Client: A tyrosine on a target loop sits against three side chains of my nanobody. The target is a PilZ domain-containing protein from Oceanospirillaceae.

Target sequence: MTVQTSADQRMEPRWVLKSTVSVFQTDTKEYLGLLVNCSTAGLMLSTYQPMEPGVTINIDLVDIPPNIDGRRTGQCTAEVMWSDQLTPSLYGSGCRVIEATDIMRSMMKQYTHT

Starting nanobody: DVQLVESGGGLVQAGGSLRLSCAASGFTLGSAHVYWGRQAPGKGREWVSDITRVGGTKYYASSVKGRFTISRDNAKNTLYLQMNNLKPEDTALYYCVKLDLDFDPRIARVWGQGTQVTVSS

A model of the two together, with the target as the first chain:
Amino acid sequence: MTVQTSADQRMEPRWVLKSTVSVFQTDTKEYLGLLVNCSTAGLMLSTYQPMEPGVTINIDLVDIPPNIDGRRTGQCTAEVMWSDQLTPSLYGSGCRVIEATDIMRSMMKQYTHT
Amino acid sequence: DVQLVESGGGLVQAGGSLRLSCAASGFTLGSAHVYWGRQAPGKGREWVSDITRVGGTKYYASSVKGRFTISRDNAKNTLYLQMNNLKPEDTALYYCVKLDLDFDPRIARVWGQGTQVTVSS
Repeated sequence: MTVQTSADQRMEPRWVLKSTVSVFQTDTKEYLGLLVNCSTAGLMLSTYQPMEPGVTINIDLVDIPPNIDGRRTGQCTAEVMWSDQLTPSLYGSGCRVIEATDIMRSMMKQYTHT
Repeated sequence: DVQLVESGGGLVQAGGSLRLSCAASGFTLGSAHVYWGRQAPGKGREWVSDITRVGGTKYYASSVKGRFTISRDNAKNTLYLQMNNLKPEDTALYYCVKLDLDFDPRIARVWGQGTQVTVSS
């Protein structure tokens, strides 16, 4: 795996995004953004609102076509560990998963093996 | 391969209009964060506009708001920038940027080669 600096240098493509996973706030159903990546215990999100480190969020992660034939929703509670501005309108945040539904755990397992 | 190919630039008189296209291949445009940027001669890169995947909310730099309109055609996997009432200070290389979400997006991005826009006074 090759990582390059953020300066104006083009990065080697690693993976074409294989799944589209949208992130919504569980209670309000507000669209937050996209799942960037995940591990066995963590998530990185890209959102159109800033997040403050230390807060806990409840989120729905939604898979839809063309990634899968239907719709699949995982739900988790996560703590924001860091958040940085990526563009004037977009923020990236790293989160630690506190609790997750069975569907969410299955989704994370599948994503980390692709 | 991930590719972004911009087109539609050219020479235009102040007050004129141009429509830029950014054709994406190797990924689905609506599944990624892709934005328009520009770089004027001798200047740093400037973020210009992006659009959300869901809801289609549009964001603009203050310098172009009201004059530029971003749009996306998911069927053609193409991002557009309609530029109206162009000014000499809009002269720049215009390009699309995809945030590379397989790495740290704070430092990793995929860039198109860009399309030149030159606005004469």

Consultant: That is target Tyr48, numbering each chain sequentially rather than by antibody convention. The structures and binding outcomes here are all computed, with no measurements behind them. Each candidate is built on the template, the best design so far.

Client: Binder Thr52, in CDR2, touches that tyrosine. True or false: with Thr52 to Gly, the nanobody binds less well than the template.

Consultant: True, as predicted. No reliable pose emerges, perhaps because glycine removes the side chain meeting Tyr48 and loosens the loop.

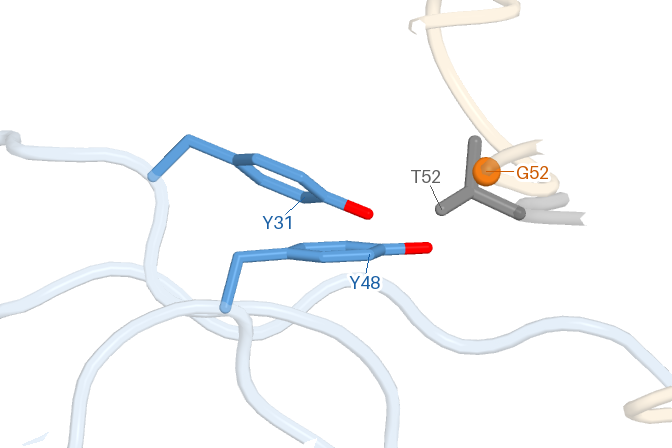
Thr52 to Gly, with the old side chain gray, the new residue orange, and target Tyr31 and Tyr48 blue. These views use one predicted model apiece and draw its polar contacts as dashes; the text counts only contacts that most of the models share.

Client: Binder Tyr35 rests on target Thr87. Does Tyr35 to Ser make a weaker or stronger partner?

Consultant: Weaker, the prediction suggests, with an uncertain placement. Serine is probably too short to reach Thr87.

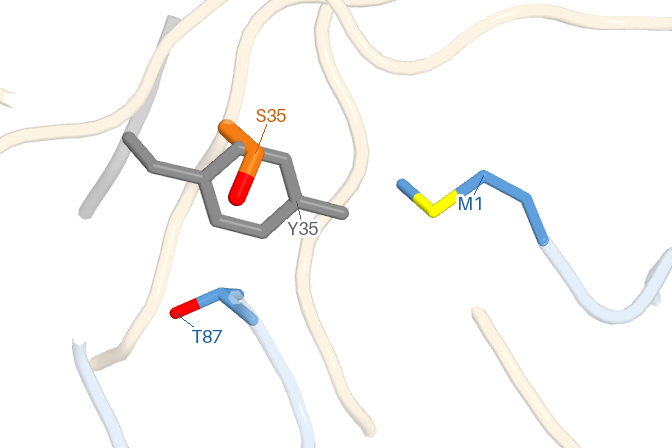
Tyr35 to Ser, with target Met1 and Thr87.

Client: In CDR3, Asp100 has no steady contact and Leu101 touches target Val36. Should I worry about Asp100 to Ser with Leu101 to Ile?

Consultant: Yes, binding is predicted to worsen. Without a dependable pose, lost charge and altered branching both remain suspects.

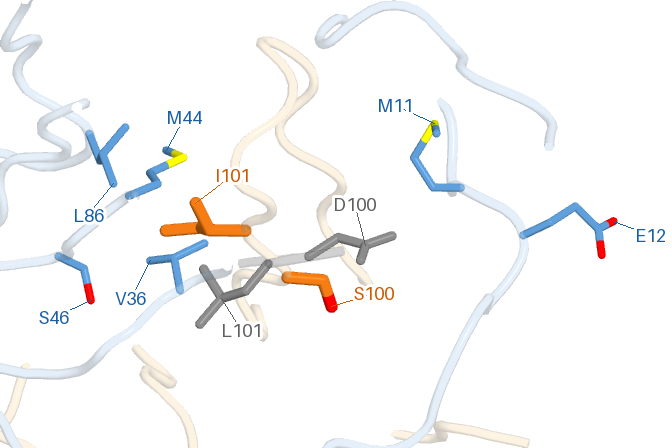
Asp100 to Ser and Leu101 to Ile, overlaid on the template pose, with target Val36, Met44 and Leu86.

Client: Binder Tyr59 lies against target Tyr48 and Ser89. Rate Tyr59 to Leu: helps, hurts, or neutral?

Consultant: Hurts, by prediction, and the docking is unclear. Leucine is hydrophobic but lacks the flat ring that may suit this surface.

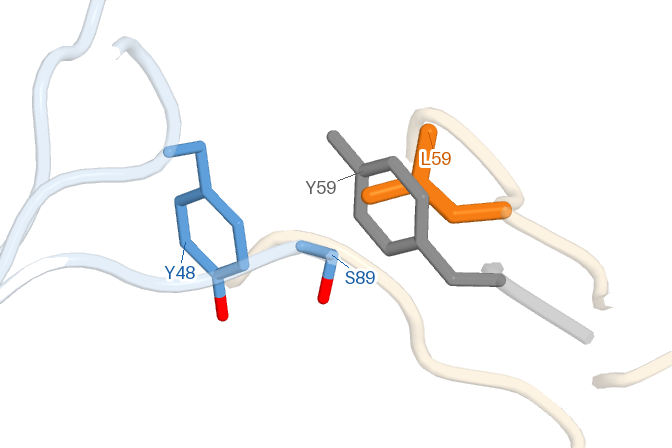
Tyr59 to Leu, with target Tyr48 and Ser89.

Client: Binder Arg106 touches target Trp82 and Leu86 and forms a salt bridge with Asp84. Would Arg106 to Thr, plus Tyr35 to Met beside target Thr87, strengthen the grip?

Consultant: No, the modelled grip weakens, with no trustworthy pose. Losing either the salt bridge or the ring could be responsible.

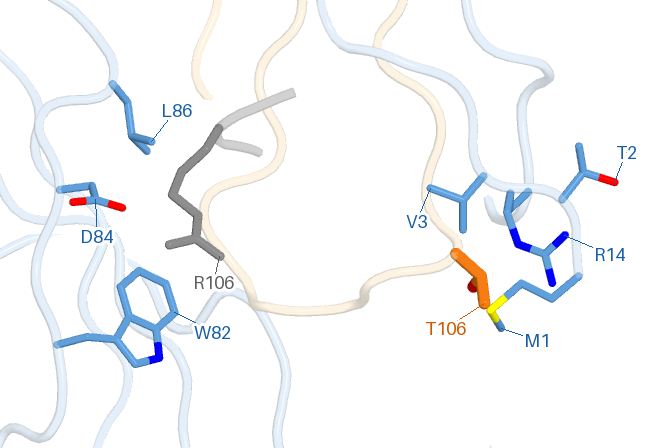
Arg106 to Thr, overlaid on the template pose, with target Trp82, Asp84 and Leu86.

Client: Binder His33 touches target Leu34 and Leu90 and hydrogen-bonds to Ser46 and Tyr48; binder Pro105 meets target Met44 and Leu86. His33 to Gln with Pro105 to Leu: gain, loss, or wash?

Consultant: A predicted loss, with the arrangement unresolved. Both substitutions trade a rigid ring for a flexible side chain, and either might spoil the fit.

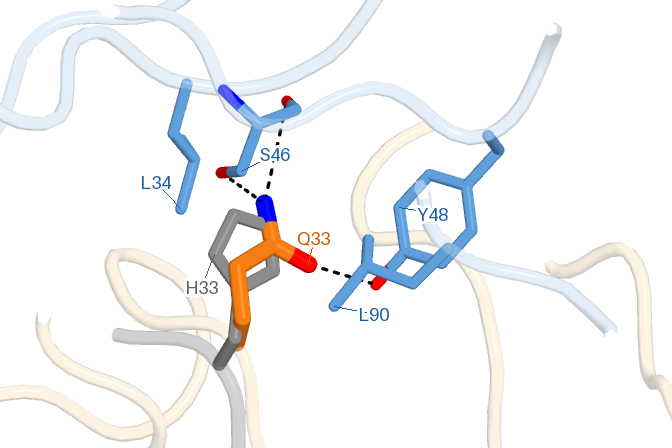
His33 to Gln, with target Leu34, Ser46, Tyr48 and Leu90.

Client: Leu101 to Phe with Arg106 to Ser changes the partners of target Val36 and Asp84. True or false: binding falls below the template's.

Consultant: True, it is expected to fall. No clear pose shows why, though crowding by the ring or loss of the charge pair is plausible.

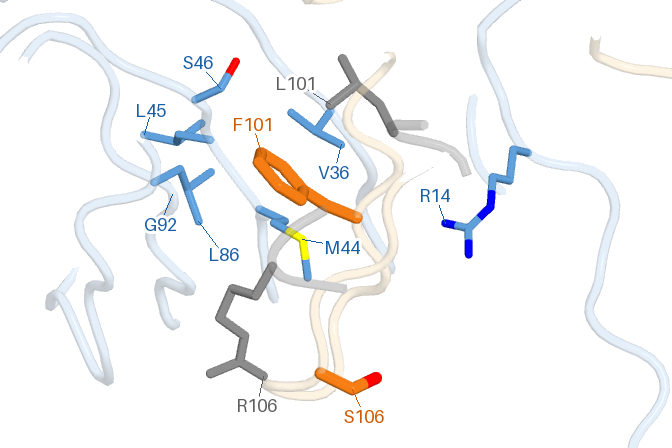
Leu101 to Phe and Arg106 to Ser, with target Val36, Met44 and Leu86.

Client: Back at the ring against target Tyr48 and Ser89, is Tyr59 to Met weaker or stronger?

Consultant: Weaker in the prediction, and not reliably placed. Like the leucine result, this suggests hydrophobicity alone cannot replace the ring.

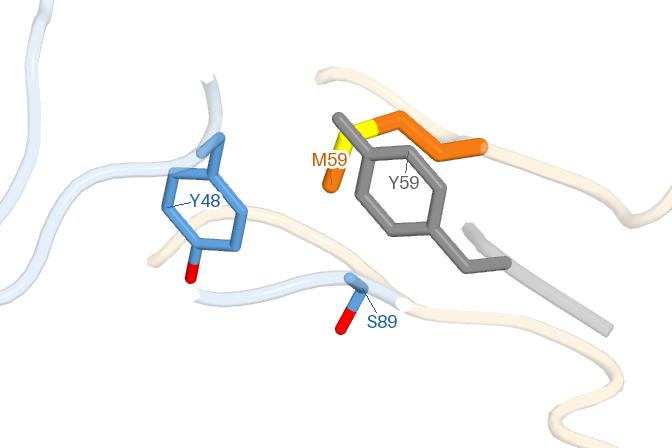
Tyr59 to Met, with target Tyr48 and Ser89.

Client: Binder Asp102 has no lasting target contact. Might Asp102 to Met still damage binding?

Consultant: Yes, predicted binding worsens and the pose becomes doubtful. The contacts don't explain this; aspartate may help shape CDR3.

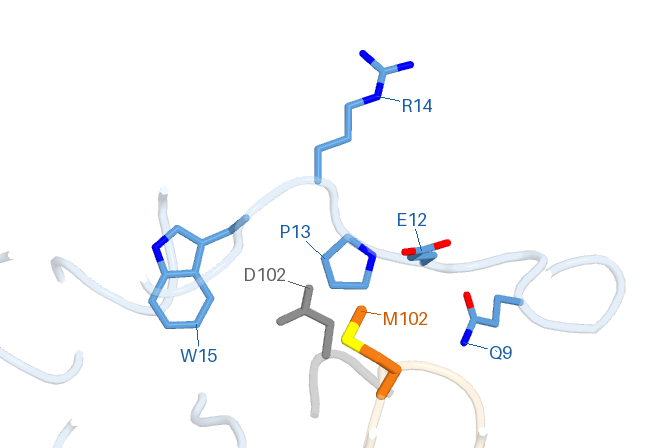
Asp102 to Met, with target Glu12, Arg14 and Trp15.

Client: How would you rate Arg106 to Val alone, at the salt bridge to target Asp84?

Consultant: It hurts computed binding and leaves no convincing pose. This isolates the arginine, whose reach and positive charge probably suit that patch.

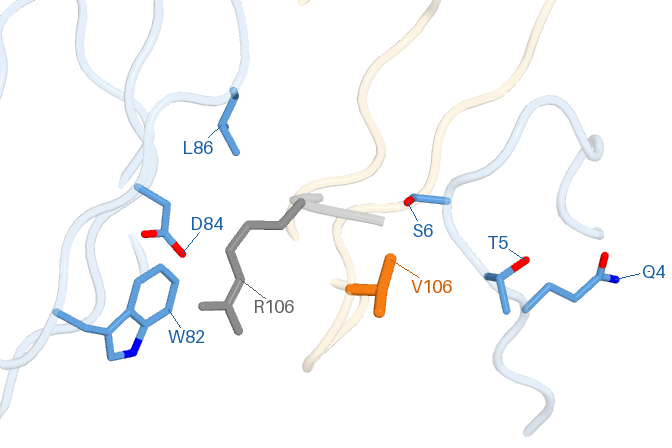
Arg106 to Val, overlaid on the template pose, with target Trp82, Asp84 and Leu86.

Client: Binder Phe103 touches target Met11 and Arg14, while binder Ala108 has no regular partner. Would Phe103 to Tyr with Ala108 to Val tighten the grip?

Consultant: No, predicted binding stays roughly level, so the starting design remains the template. The pose shifts, Tyr103 meets target Arg10 instead, and Val108 finds no steady partner. Those contacts may be interchangeable.

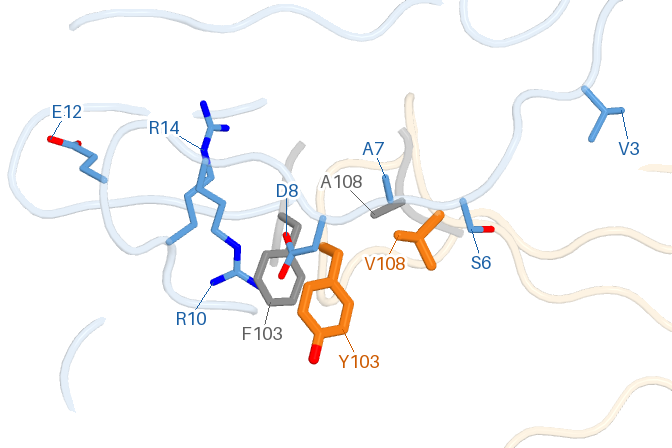
Phe103 to Tyr and Ala108 to Val, with target Arg10, Glu12 and Arg14.

Client: Binder Gly26 makes no stable contact, unlike Arg106 on target Trp82, Asp84 and Leu86. Gly26 to Gln with Arg106 to Phe: gain, loss, or wash?

Consultant: A computed loss, without a settled pose. Phenylalanine cannot form the salt bridge, a likely cause, though Gln26 may contribute.

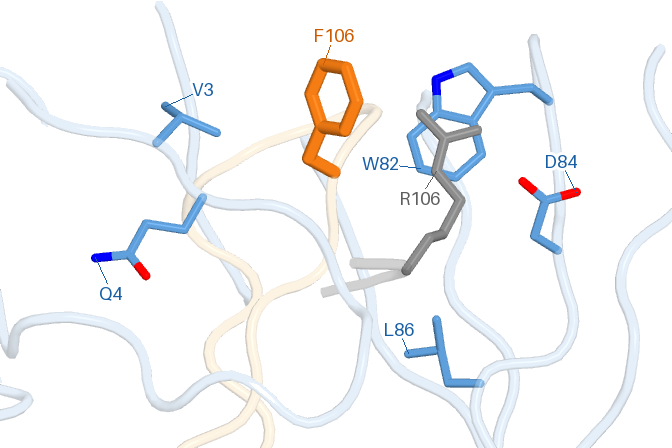
Arg106 to Phe, overlaid on the template pose, with target Trp82, Asp84 and Leu86.

Client: Binder Arg53 touches target Thr20 and Leu34 and hydrogen-bonds to Ser22. True or false: Arg53 to Leu binds less well.

Consultant: False; it is predicted to bind better and becomes the template. The pose shifts, and Leu53 keeps only the Leu34 contact. A compact nonpolar partner for that leucine may be worth more than the hydrogen bond.

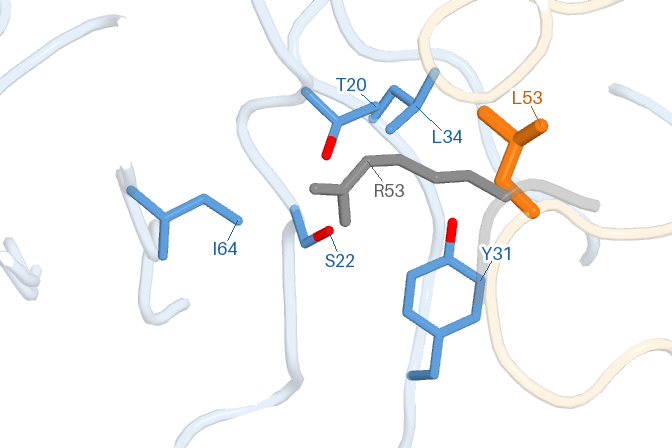
Arg53 to Leu, with target Thr20, Ser22, Tyr31 and Leu34.

Client: Binder Thr52 still touches target Tyr48. Is Thr52 to Met weaker or stronger?

Consultant: Far stronger, the prediction indicates, so it carries forward. Met52 reaches both target Tyr31 and Tyr48, binder Leu53 gains contact with Tyr31, and binder Ser31 gains a backbone hydrogen bond to target Thr20. The long, flexible methionine probably fills space between the two rings.

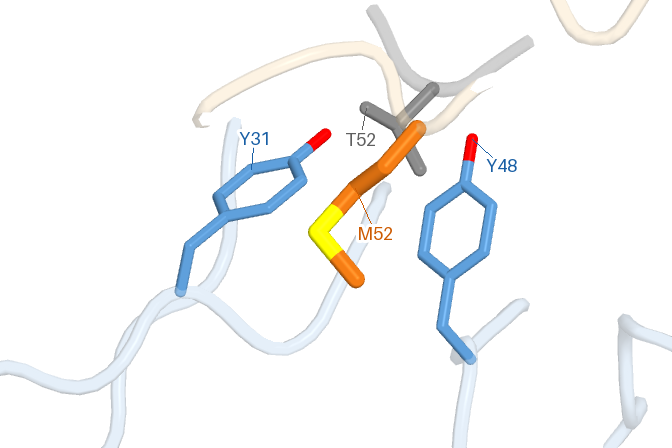
Thr52 to Met, with target Tyr31 and Tyr48.

Client: Binder Val54 touches target Tyr31, and binder Tyr59 meets target Tyr48 and Ser89. I'm worried about Val54 to Ile with Tyr59 to Phe. Should I be?

Consultant: No, binding is expected to improve, and both join the template. Each keeps its partners, although the Ser31 hydrogen bond disappears. Isoleucine may cover Tyr31 better, while phenylalanine keeps the ring with no hydroxyl to bury; neither can be credited alone.

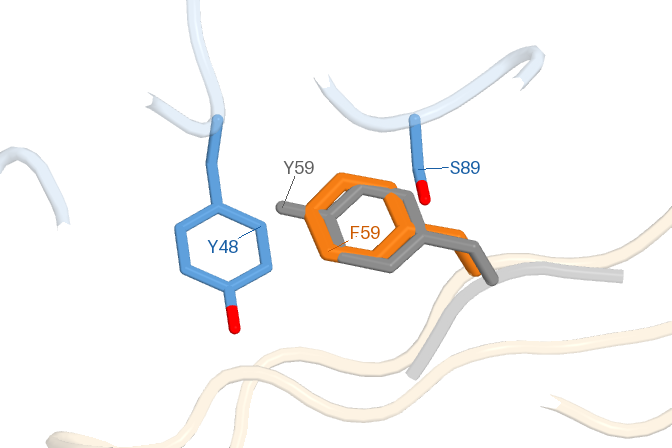
Tyr59 to Phe, with target Tyr48 and Ser89.

Client: Binder Met52 spans the two target tyrosines, and binder Arg109 hydrogen-bonds to the backbone of target Leu86. Rate Met52 to Ile with Arg109 to Phe.

Consultant: It hurts predicted binding badly, so the template stands. Ile52 still touches both tyrosines, but Phe109 has no steady contact. The pose shifts, separating binder Trp47 from target Thr87 and Ser89, and binder Arg106 from target Trp82. The lost hydrogen bond may be an anchor, or branched isoleucine may tilt the binder.

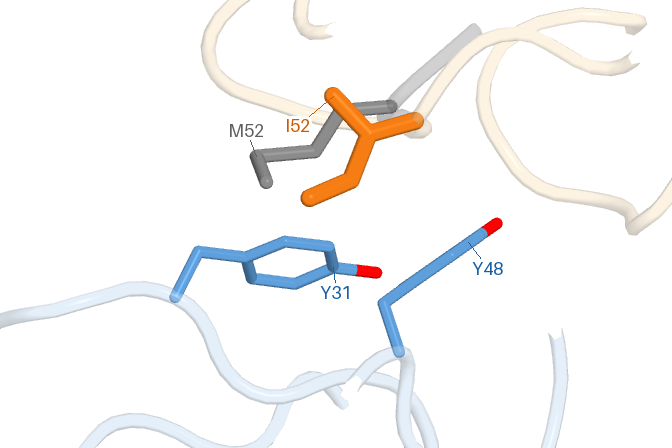
Met52 to Ile, with target Tyr31 and Tyr48.

Client: Binder Thr57 has no consistent contact, and Phe59 lies on target Tyr48 and Ser89. Would Thr57 to Ile with Phe59 to Tyr strengthen the grip?

Consultant: No, the modelled grip weakens, and neither is kept. Tyr59 has the same partners, but binder Trp47 loses target Ser89. The hydroxyl may disturb that corner, though Ile57 could equally be responsible.

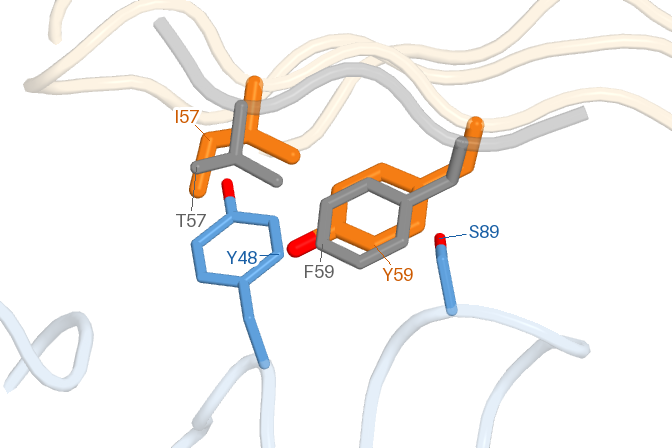
Thr57 to Ile and Phe59 to Tyr, with target Tyr48 and Ser89.

Client: Which design comes out best?

Consultant: The one carrying Thr52 to Met, Arg53 to Leu, Val54 to Ile and Tyr59 to Phe. It has a confidently modelled interface and is predicted to bind far better than the start.

Its sequence: DVQLVESGGGLVQAGGSLRLSCAASGFTLGSAHVYWGRQAPGKGREWVSDIMLIGGTKFYASSVKGRFTISRDNAKNTLYLQMNNLKPEDTALYYCVKLDLDFDPRIARVWGQGTQVTVSS

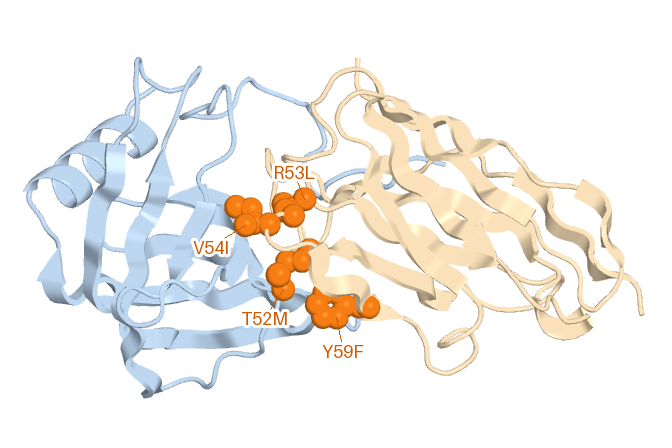
The final complex, with the target pale blue, the binder pale orange, and side chains that differ from the start as orange spheres.

Client: So what does this target want from a binder?

Consultant: The predictions favor a hydrophobic CDR2 over target Tyr31, Leu34 and Tyr48. Methionine at binder position 52 and leucine at 53 each help as single substitutions, while Ile54 and Phe59 are supported as a pair.

They also favor keeping the binder's polar contacts: His33 to target Ser46 and Tyr48, Arg106 to Asp84, and Arg109 to the Leu86 backbone. Of these, only Arg106 is tested alone. Binder Tyr35 and Trp47 supply aromatic cover for target Thr87, and binder Leu101 and Pro105 give nonpolar cover for Val36.

They argue against glycine at binder position 52, serine at 35, nonaromatic replacements at 59 and giving up Arg106. They also disfavor methionine in place of Asp102, even though that aspartate makes no steady contact with the target.